# Binding a DUF3788 domain-containing protein with a minibinder

A tryptophan presents its broad aromatic ring from a strand of the target, a DUF3788 domain-containing protein. The site around it includes more aromatic residues and a loop bearing two adjacent lysines. All structures and binding outcomes here are computed predictions, and none comes from an assay.

Target sequence: MSYERLLNKEQKPGEEQIVKTIGENAPLWLDMRTFIEAHYDFVPEVVFFTKKYGWTIRYRKSGKTLVYLFPEAGAFSILLVLGRKEAEKAEEIKSQLNSKVRSVFENTEQLHDGRWLWIRVLSKSDVESVKLLLQSKRKSIKV

Starting binder, 65 residues: MDPRVRKLFQGLFAEESDYEEFMSQAEAVVDNSSLSRKEKRERLKKIALKYIGVGPDDIINMLLG

Predicted structure:
């Protein structure tokens, strides 16, 4: 049983259900959400993505999406889409990413103006690497 | 359409029939030389919202290039 998503379109999850679903790794989820909300002015929204990926928390502002967070049993995944210039910024800091996140970055193709990075967050090191990638996509506003 | 882009979109769907319906409609819009880029964007937005459920900027940008 690995990383089942919240797939029922008719049951929009609340934060309590999300935290319960993630379980032991909920502190990683909260760390990620706290970082995003402290460093960016993007607005979180609970939306249904597809029947395959289920419910997500999308951070969006003025028609632009910063990141998607997908609750899962025992974990969460993120989707981060990097345009070409954003990917160039990430290239400059890729040595600071852990080996897992760096591998996803280097092995994902740059299509048109989007590199679609899917990363399952399972450790504090994963959280820190995703924070670096977020900062490559969009400069932090002050805390 | 770029086969790599098709593979990316195929991976977003649990059911092959939903993918086929989405891509058939999207490709018809993309390939319609009678539509301006603005008209294509508007039609692709409606198609994406029907199947994906989020504001679809990344999806549309990938489809139009």
């Amino acid at each position: 049983m690995s990383y089942e998503r919240l797939l029922n379109k008719e049951q929009k999850p609340g934060e309590e259900q999300i935290v319960k679903t993630i379980g032991e790794n909920a502190p990683l989820w909260l760390d990620m959400r706290t970082f995003i909300e402290a460093h960016y002015d993007f607005v979180p929204e609970v939306v249904f993505f597809t029947k395959k990926y289920g419910w997500t928390i999308r951070y969006r502002k003025s028609g632009k999406t910063l990141v998607y967070l997908f609750p899962e049993a025992g974990a969460f995944s993120i989707l981060l889409v990097l345009g070409r210039k954003e990917a160039e910024k990430a290239e400059e800091i890729k040595s600071q990413l852990n080996s897992k996140v760096r591998s996803v970055f280097e092995n994902t193709e740059q299509l048109h103006d989007g590199r679609w990075l899917w990363i399952r967050v399972l450790s504090k090191s994963d959280v820190e690497s995703v924070k670096l990638l977020l900062q490559s996509k969009r400069k932090s506003i002050k805390v | 359409m770029d086969p790599r882009v098709r593979k990316l979109f195929q991976g977003l769907f649990a059911e092959e029939s939903d993918y086929e319906e989405f891509m058939s409609q999207a490709e018809a819009v993309v390939d319609n030389s009678s539509l301006s880029r603005k008209e294509k964007r508007e039609r692709l937005k409606k198609i994406a919202l029907k199947y994906i459920g989020v504001g679809p900027d990344d999806i549309i940008n990938m489809l139009l290039g």

The tryptophan is the target's W116. Every replacement is in the binder, and each variant is made from, and compared with, the best design so far.

## Variant 1

Q: What is the expected affinity change for L12S?

A: A large decrease. L12, in helix 1, rests against target W116 and makes a backbone hydrogen bond to target T50. The variant has no reliable bound model, but small, polar serine probably leaves the ring poorly covered.

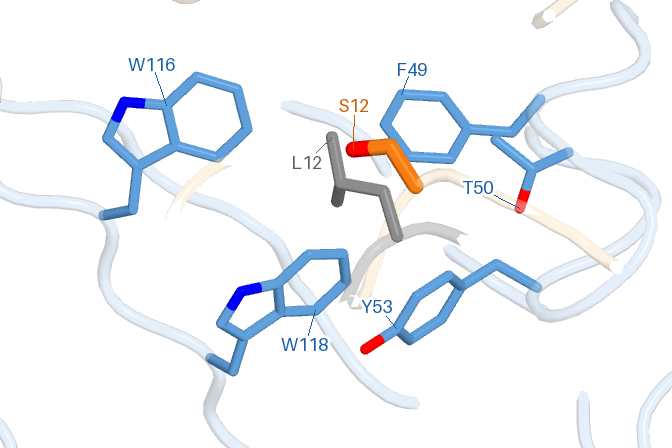
L12S overlaid on the earlier pose, with the old side chain gray, the new one orange and target residues, including T50 and W116, blue. Throughout, dashed lines are the polar contacts of just the one model drawn; a bond that most other predictions lack is treated as absent in the text.

## Variant 2

Q: What are A14Q and D58Y likely to do to binding?

A: Likely diminish it. Loop residue A14 touches target K52, while D58 in helix 4 lies against target V81 and W116. The new contacts are uncertain. Tyrosine may crowd the site, though either replacement could be responsible.

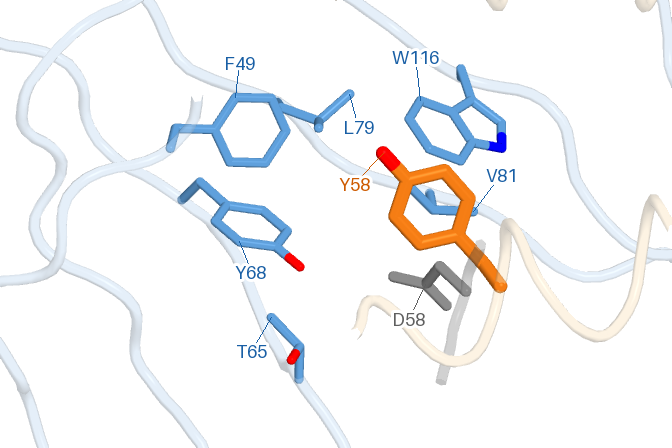
D58Y overlaid on the earlier pose, near target Y68, V81 and W116.

## Variant 3

Q: Is L8K with V54I affinity-enhancing, affinity-reducing or affinity-neutral?

A: Affinity-reducing, as predicted here. L8 in helix 1 meets target W116, and loop residue V54 meets target V47, F49 and R58. The variant cannot be placed reliably. A charge beside the tryptophan or extra bulk in the loop could explain the loss.

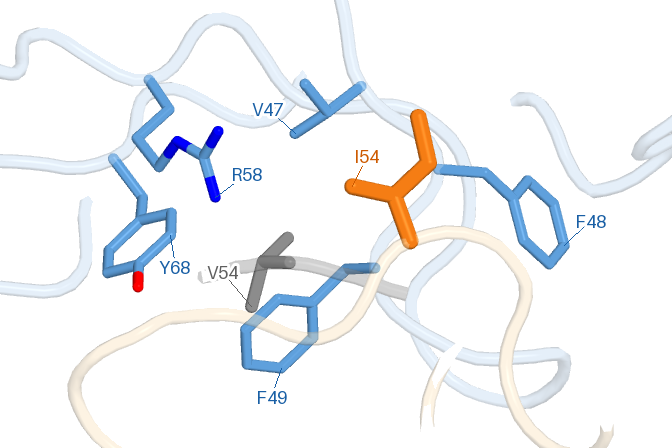
V54I with target V47, F49 and R58.

## Variant 4

Q: F13E: good or bad for binding?

A: Bad; predicted binding drops sharply. Loop residue F13 only grazes target K52, and the variant's placement is uncertain, so contacts do not explain this. The ring may support the binder's own fold.

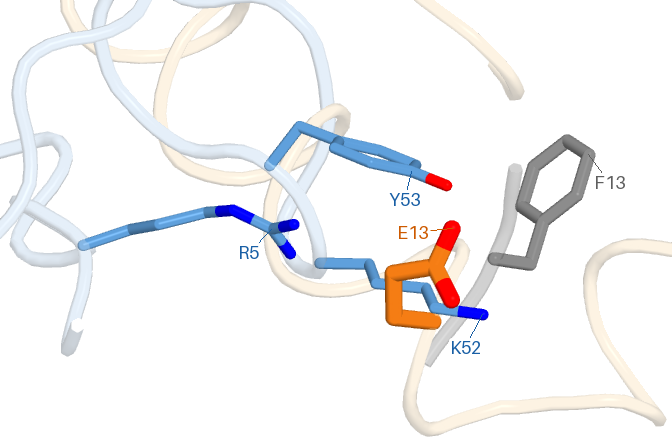
F13E overlaid on the earlier pose, near target R5, K52 and Y53.

## Variant 5

Q: Is binding lost with D58F?

A: Yes, predicted binding declines steeply. Aspartate fits against target V81 and W116, whereas phenylalanine yields no dependable complex. The position may need a small or polar side chain.

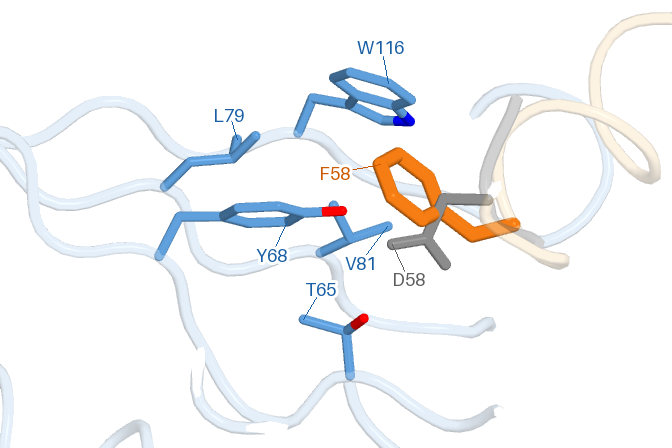
D58F overlaid on the earlier pose, near target Y68, V81 and W116.

## Variant 6

Q: What is the expected affinity change for A14D?

A: None to speak of. Aspartate touches target K52 as alanine does, without forming a salt bridge, and binder V54 loses contact with target F49. The replacement is not kept.

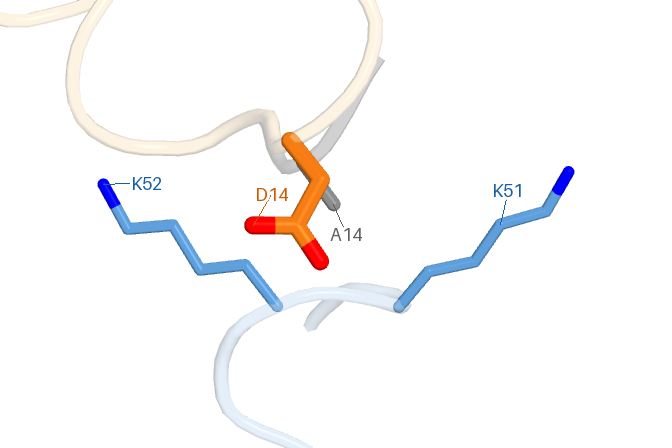
A14D with target K51 and K52.

## Variant 7

Q: What is V5S likely to do to binding?

A: Likely diminish it greatly. V5 only brushes target L111 and H112, which hardly explains the loss, and the new contacts are unresolved. Serine may destabilise helix 1, where it sits.

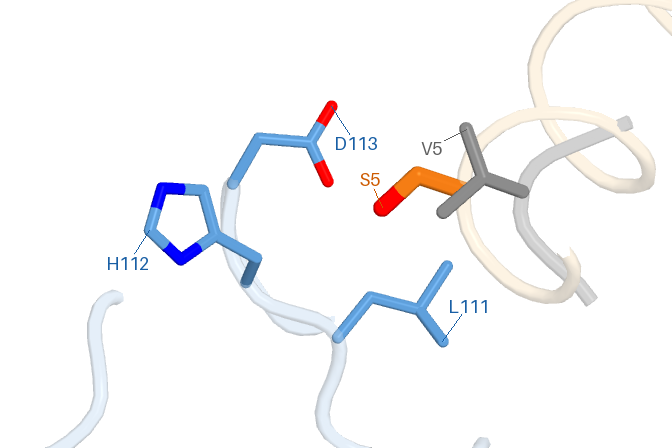
V5S with target L111, H112 and D113.

## Variant 8

Q: Do I59G and M62A enhance affinity, reduce it or leave it alone?

A: They greatly reduce predicted affinity. Both original helix 4 residues lie on target W116, and M62 also meets target L111 and makes a backbone hydrogen bond to target H112. No trustworthy complex emerges. Lost packing or a helix loosened by glycine could be the cause.

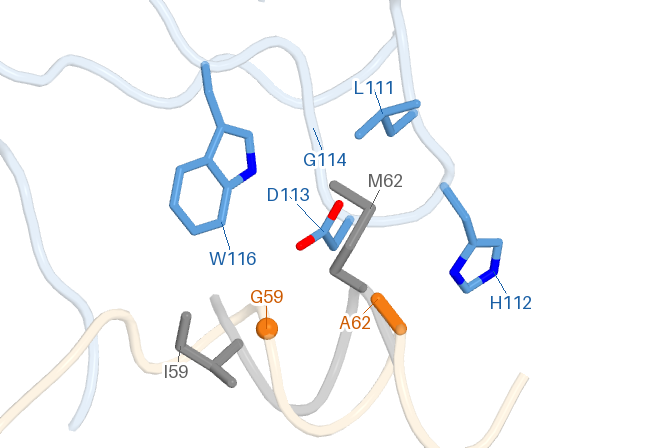
I59G and M62A with target L111, H112 and W116.

## Variant 9

Q: D58V: good or bad for binding?

A: Bad; modelled binding falls a long way, and no reliable model shows whether valine keeps aspartate's contacts with target V81 and W116. Since both valine and phenylalanine fare poorly, polarity probably matters here as well as shape.

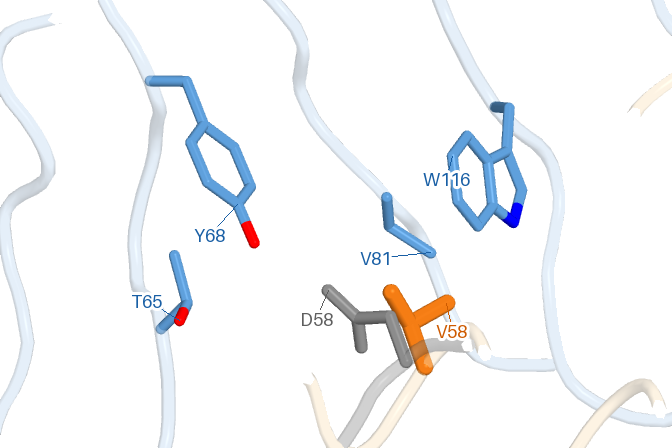
D58V overlaid on the earlier pose, near target Y68, V81 and W116.

## Variant 10

Q: Is binding lost with I59A?

A: No, predicted binding is gained. Isoleucine presses on target W116 while alanine scarcely reaches it, so the contacts do not explain the improvement. This variant succeeds the starting binder as the best design so far.

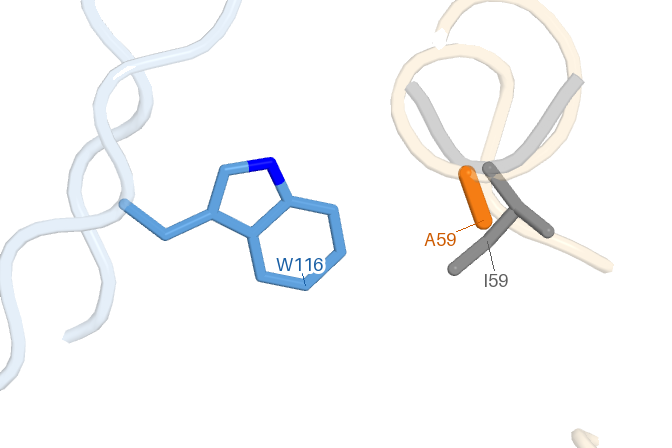
I59A with target W116.

## Variant 11

Q: What is the expected affinity change for G53V with P56D?

A: An increase. In the binder's loop, G53 only skims target F48 and F49. Valine nestles against both and target V47, and forms a backbone-to-backbone hydrogen bond with F49. Position 56 has no persistent contact before or after. The new packing may help, but neither replacement is tested alone. Both carry forward.

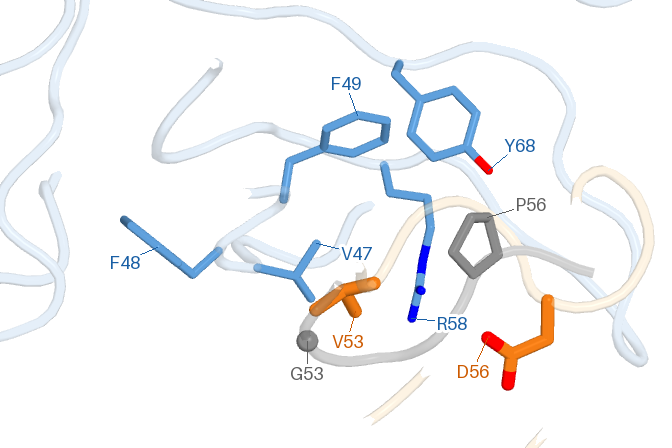
G53V and P56D with target V47, F48, F49 and R58.

## Variant 12

Q: What are R4E and V54P likely to do to binding?

A: Likely diminish it severely, leaving no reliable bound model. R4 in helix 1 touches target L111 and forms a salt bridge with target E109, which glutamate could repel. V54 lies on target F49, and proline could distort this binder loop. The two effects cannot be separated.

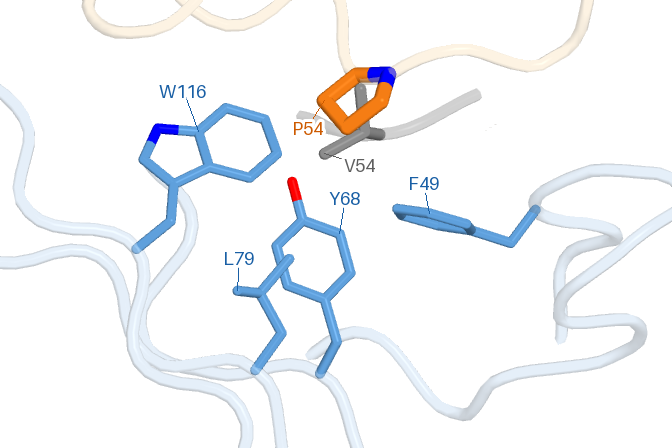
V54P overlaid on the earlier pose, near target F49, Y68 and W116.

## Variant 13

Q: Is I52E affinity-enhancing, affinity-reducing or affinity-neutral?

A: Affinity-enhancing, by prediction. This loop position trades packing against target T50 for salt bridges with target K9 and K51, a charge match that plausibly explains the gain. The backbone bond with target F49 shifts from binder V53 to V54. Binder V53 and D56 now touch target T50 and R58 respectively, while binder L12 loses target W118. E52 is kept.

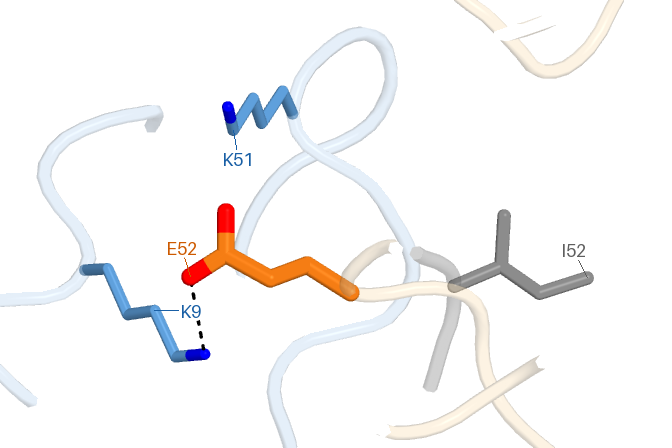
I52E with target K9 and K51, the old binder overlaid on the new pose.

## Variant 14

Q: L12V with V54I: good or bad for binding?

A: Bad; predicted binding drops sharply. L12 covers target W116, and V54 both touches and hydrogen-bonds to target F49. The new contacts are unknown. Both replacements stay hydrophobic, which suggests that exact shape matters at one or both positions.

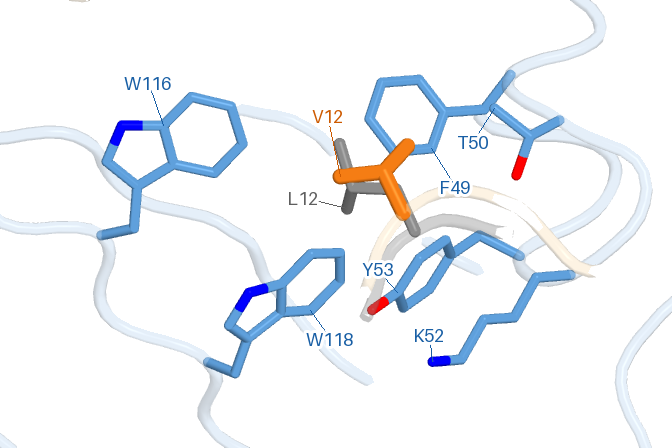
L12V with target T50, Y53 and W116.

## Variant 15

Q: Is binding lost with R43K and A59I?

A: No, a large gain is predicted. Position 43, in helix 3, has no lasting target contact either way. A59 by now rests on target W116, as does the restored isoleucine. Binder D58 gains a hydrogen bond to target Y68, and binder M62 reaches target D113.

Alanine wins at position 59 in variant 10, so the preference may depend on the altered loop nearby, or K43 may help indirectly. Both replacements carry forward.

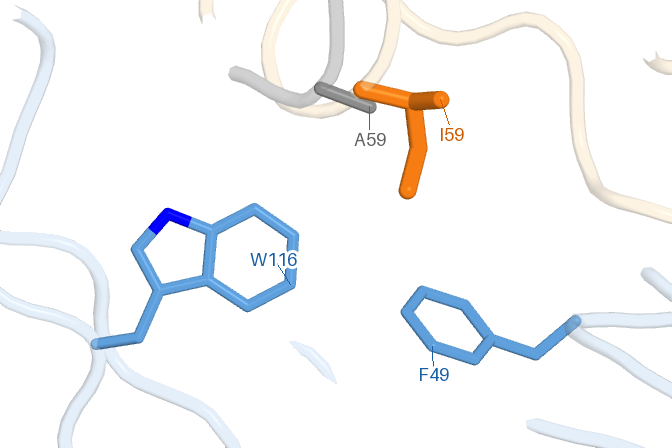
A59I with target F49 and W116.

## Variant 16

Q: What is the expected affinity change for N61H?

A: Essentially none. N61 in helix 4 lies against target D113, whereas histidine only grazes target H112. Binder M62 also loses D113, suggesting that these contacts add little. N61 stays.

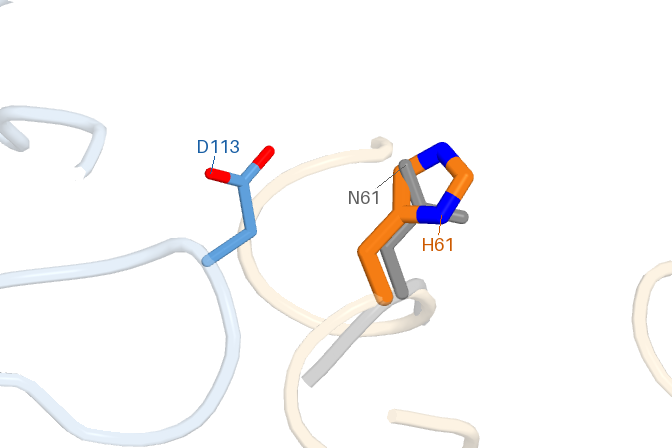
N61H with target D113.

## Variant 17

Q: What is L12W likely to do to binding?

A: Likely diminish it greatly. Tryptophan keeps leucine's contacts with target T50, Y53 and W116 and adds target F49, while binder D58 and I59 also gain packing. However, binder G11 loses its backbone hydrogen bond to target K52, A14 parts from that lysine, and binder D18 loses its salt bridge with target K51. The bulky ring may push the binder off the lysine loop, costing more than the packing repays.

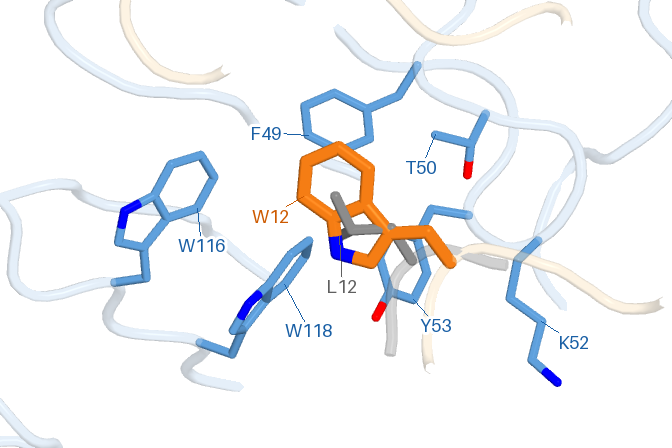
L12W with target F49, T50, K52, Y53 and W116.

## Variant 18

Q: Is E52I with M62A affinity-enhancing, affinity-reducing or affinity-neutral?

A: About neutral, as modelled. Isoleucine loses the salt bridges with target K9 and K51 but still touches both and adds target F48. Alanine gives up methionine's broad contact with target L111 through G114 and W116, keeping only a slight touch on H112 and W116. Binder L12 and D58 gain contact with target W118 and W116 respectively, which may compensate. Neither replacement is kept.

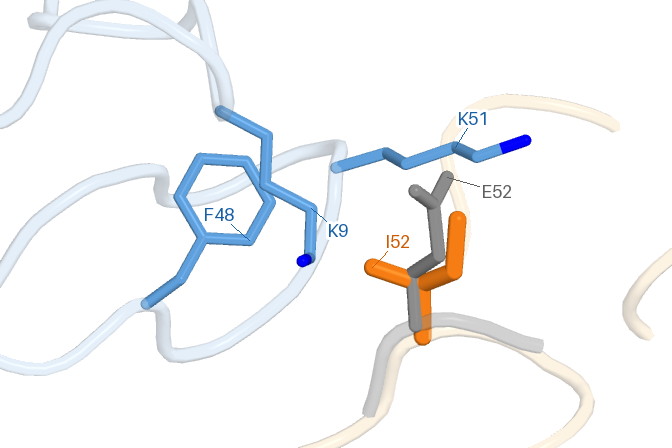
E52I with target K9, F48 and K51.

## Variant 19

Q: L8I with I59H: good or bad for binding?

A: Bad; expected binding falls steeply. L8 and I59 both lie against target W116, and the variant has no dependable placement. Altered branching at position 8, a polar ring at 59, or both may spoil that hydrophobic fit.

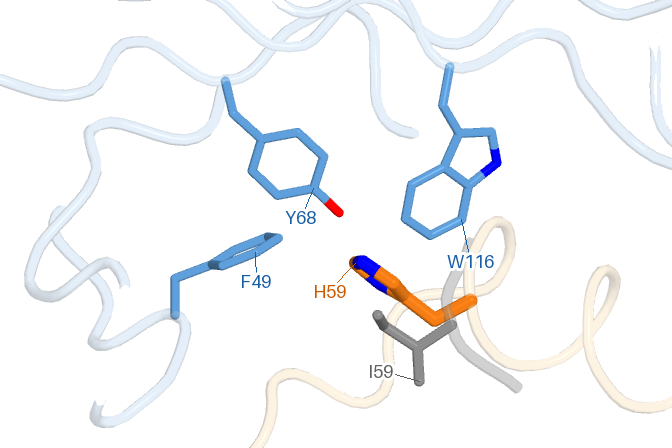
I59H with target F49, Y68 and W116.

## What the target wants

The best design overall is variant 15, which carries R43K, I52E, G53V and P56D, with I59 restored. It is predicted to bind far better than the start, and its interface is modelled with confidence.

Final sequence: MDPRVRKLFQGLFAEESDYEEFMSQAEAVVDNSSLSRKEKREKLKKIALKYEVVGDDDIINMLLG

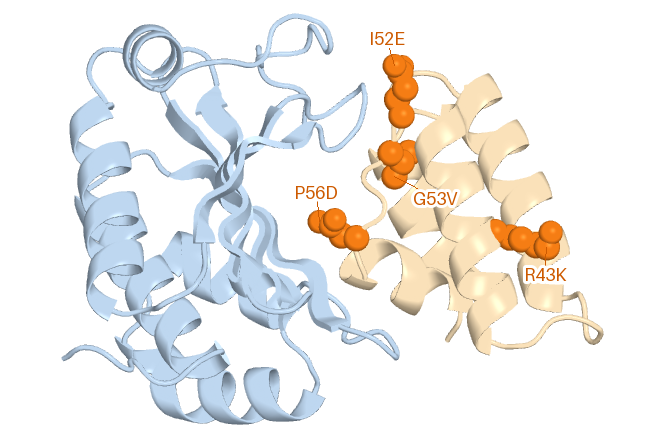
The final complex, with the target pale blue, the binder pale orange and side chains that differ from the start as orange spheres.

The predictions favor aliphatic side chains around target W116, supplied by binder L8, L12, I59 and M62. Leucine at position 12 does far better than serine or tryptophan. Position 59 accepts alanine or isoleucine, and M62 can be shortened, at least alongside E52I.

They also favor a binder loop that combines valines with acids. V53 meets target T50, and V54 pairs its backbone with target F49. In the final model, E52 forms salt bridges with target K9 and K51, and D56 does so with target R58 and R60. Binder D56 and D58 both hydrogen-bond to target Y68.

The predictions disfavor hydrophobic replacements for D58 and bulk that disturbs the hold of binder G11, A14 and D18 on target K51 and K52. Changes at binder R4, L8 and V54 also fare poorly, though they are tested only in pairs. Binder V5 and F13 are best kept hydrophobic, despite their slight contact with the target.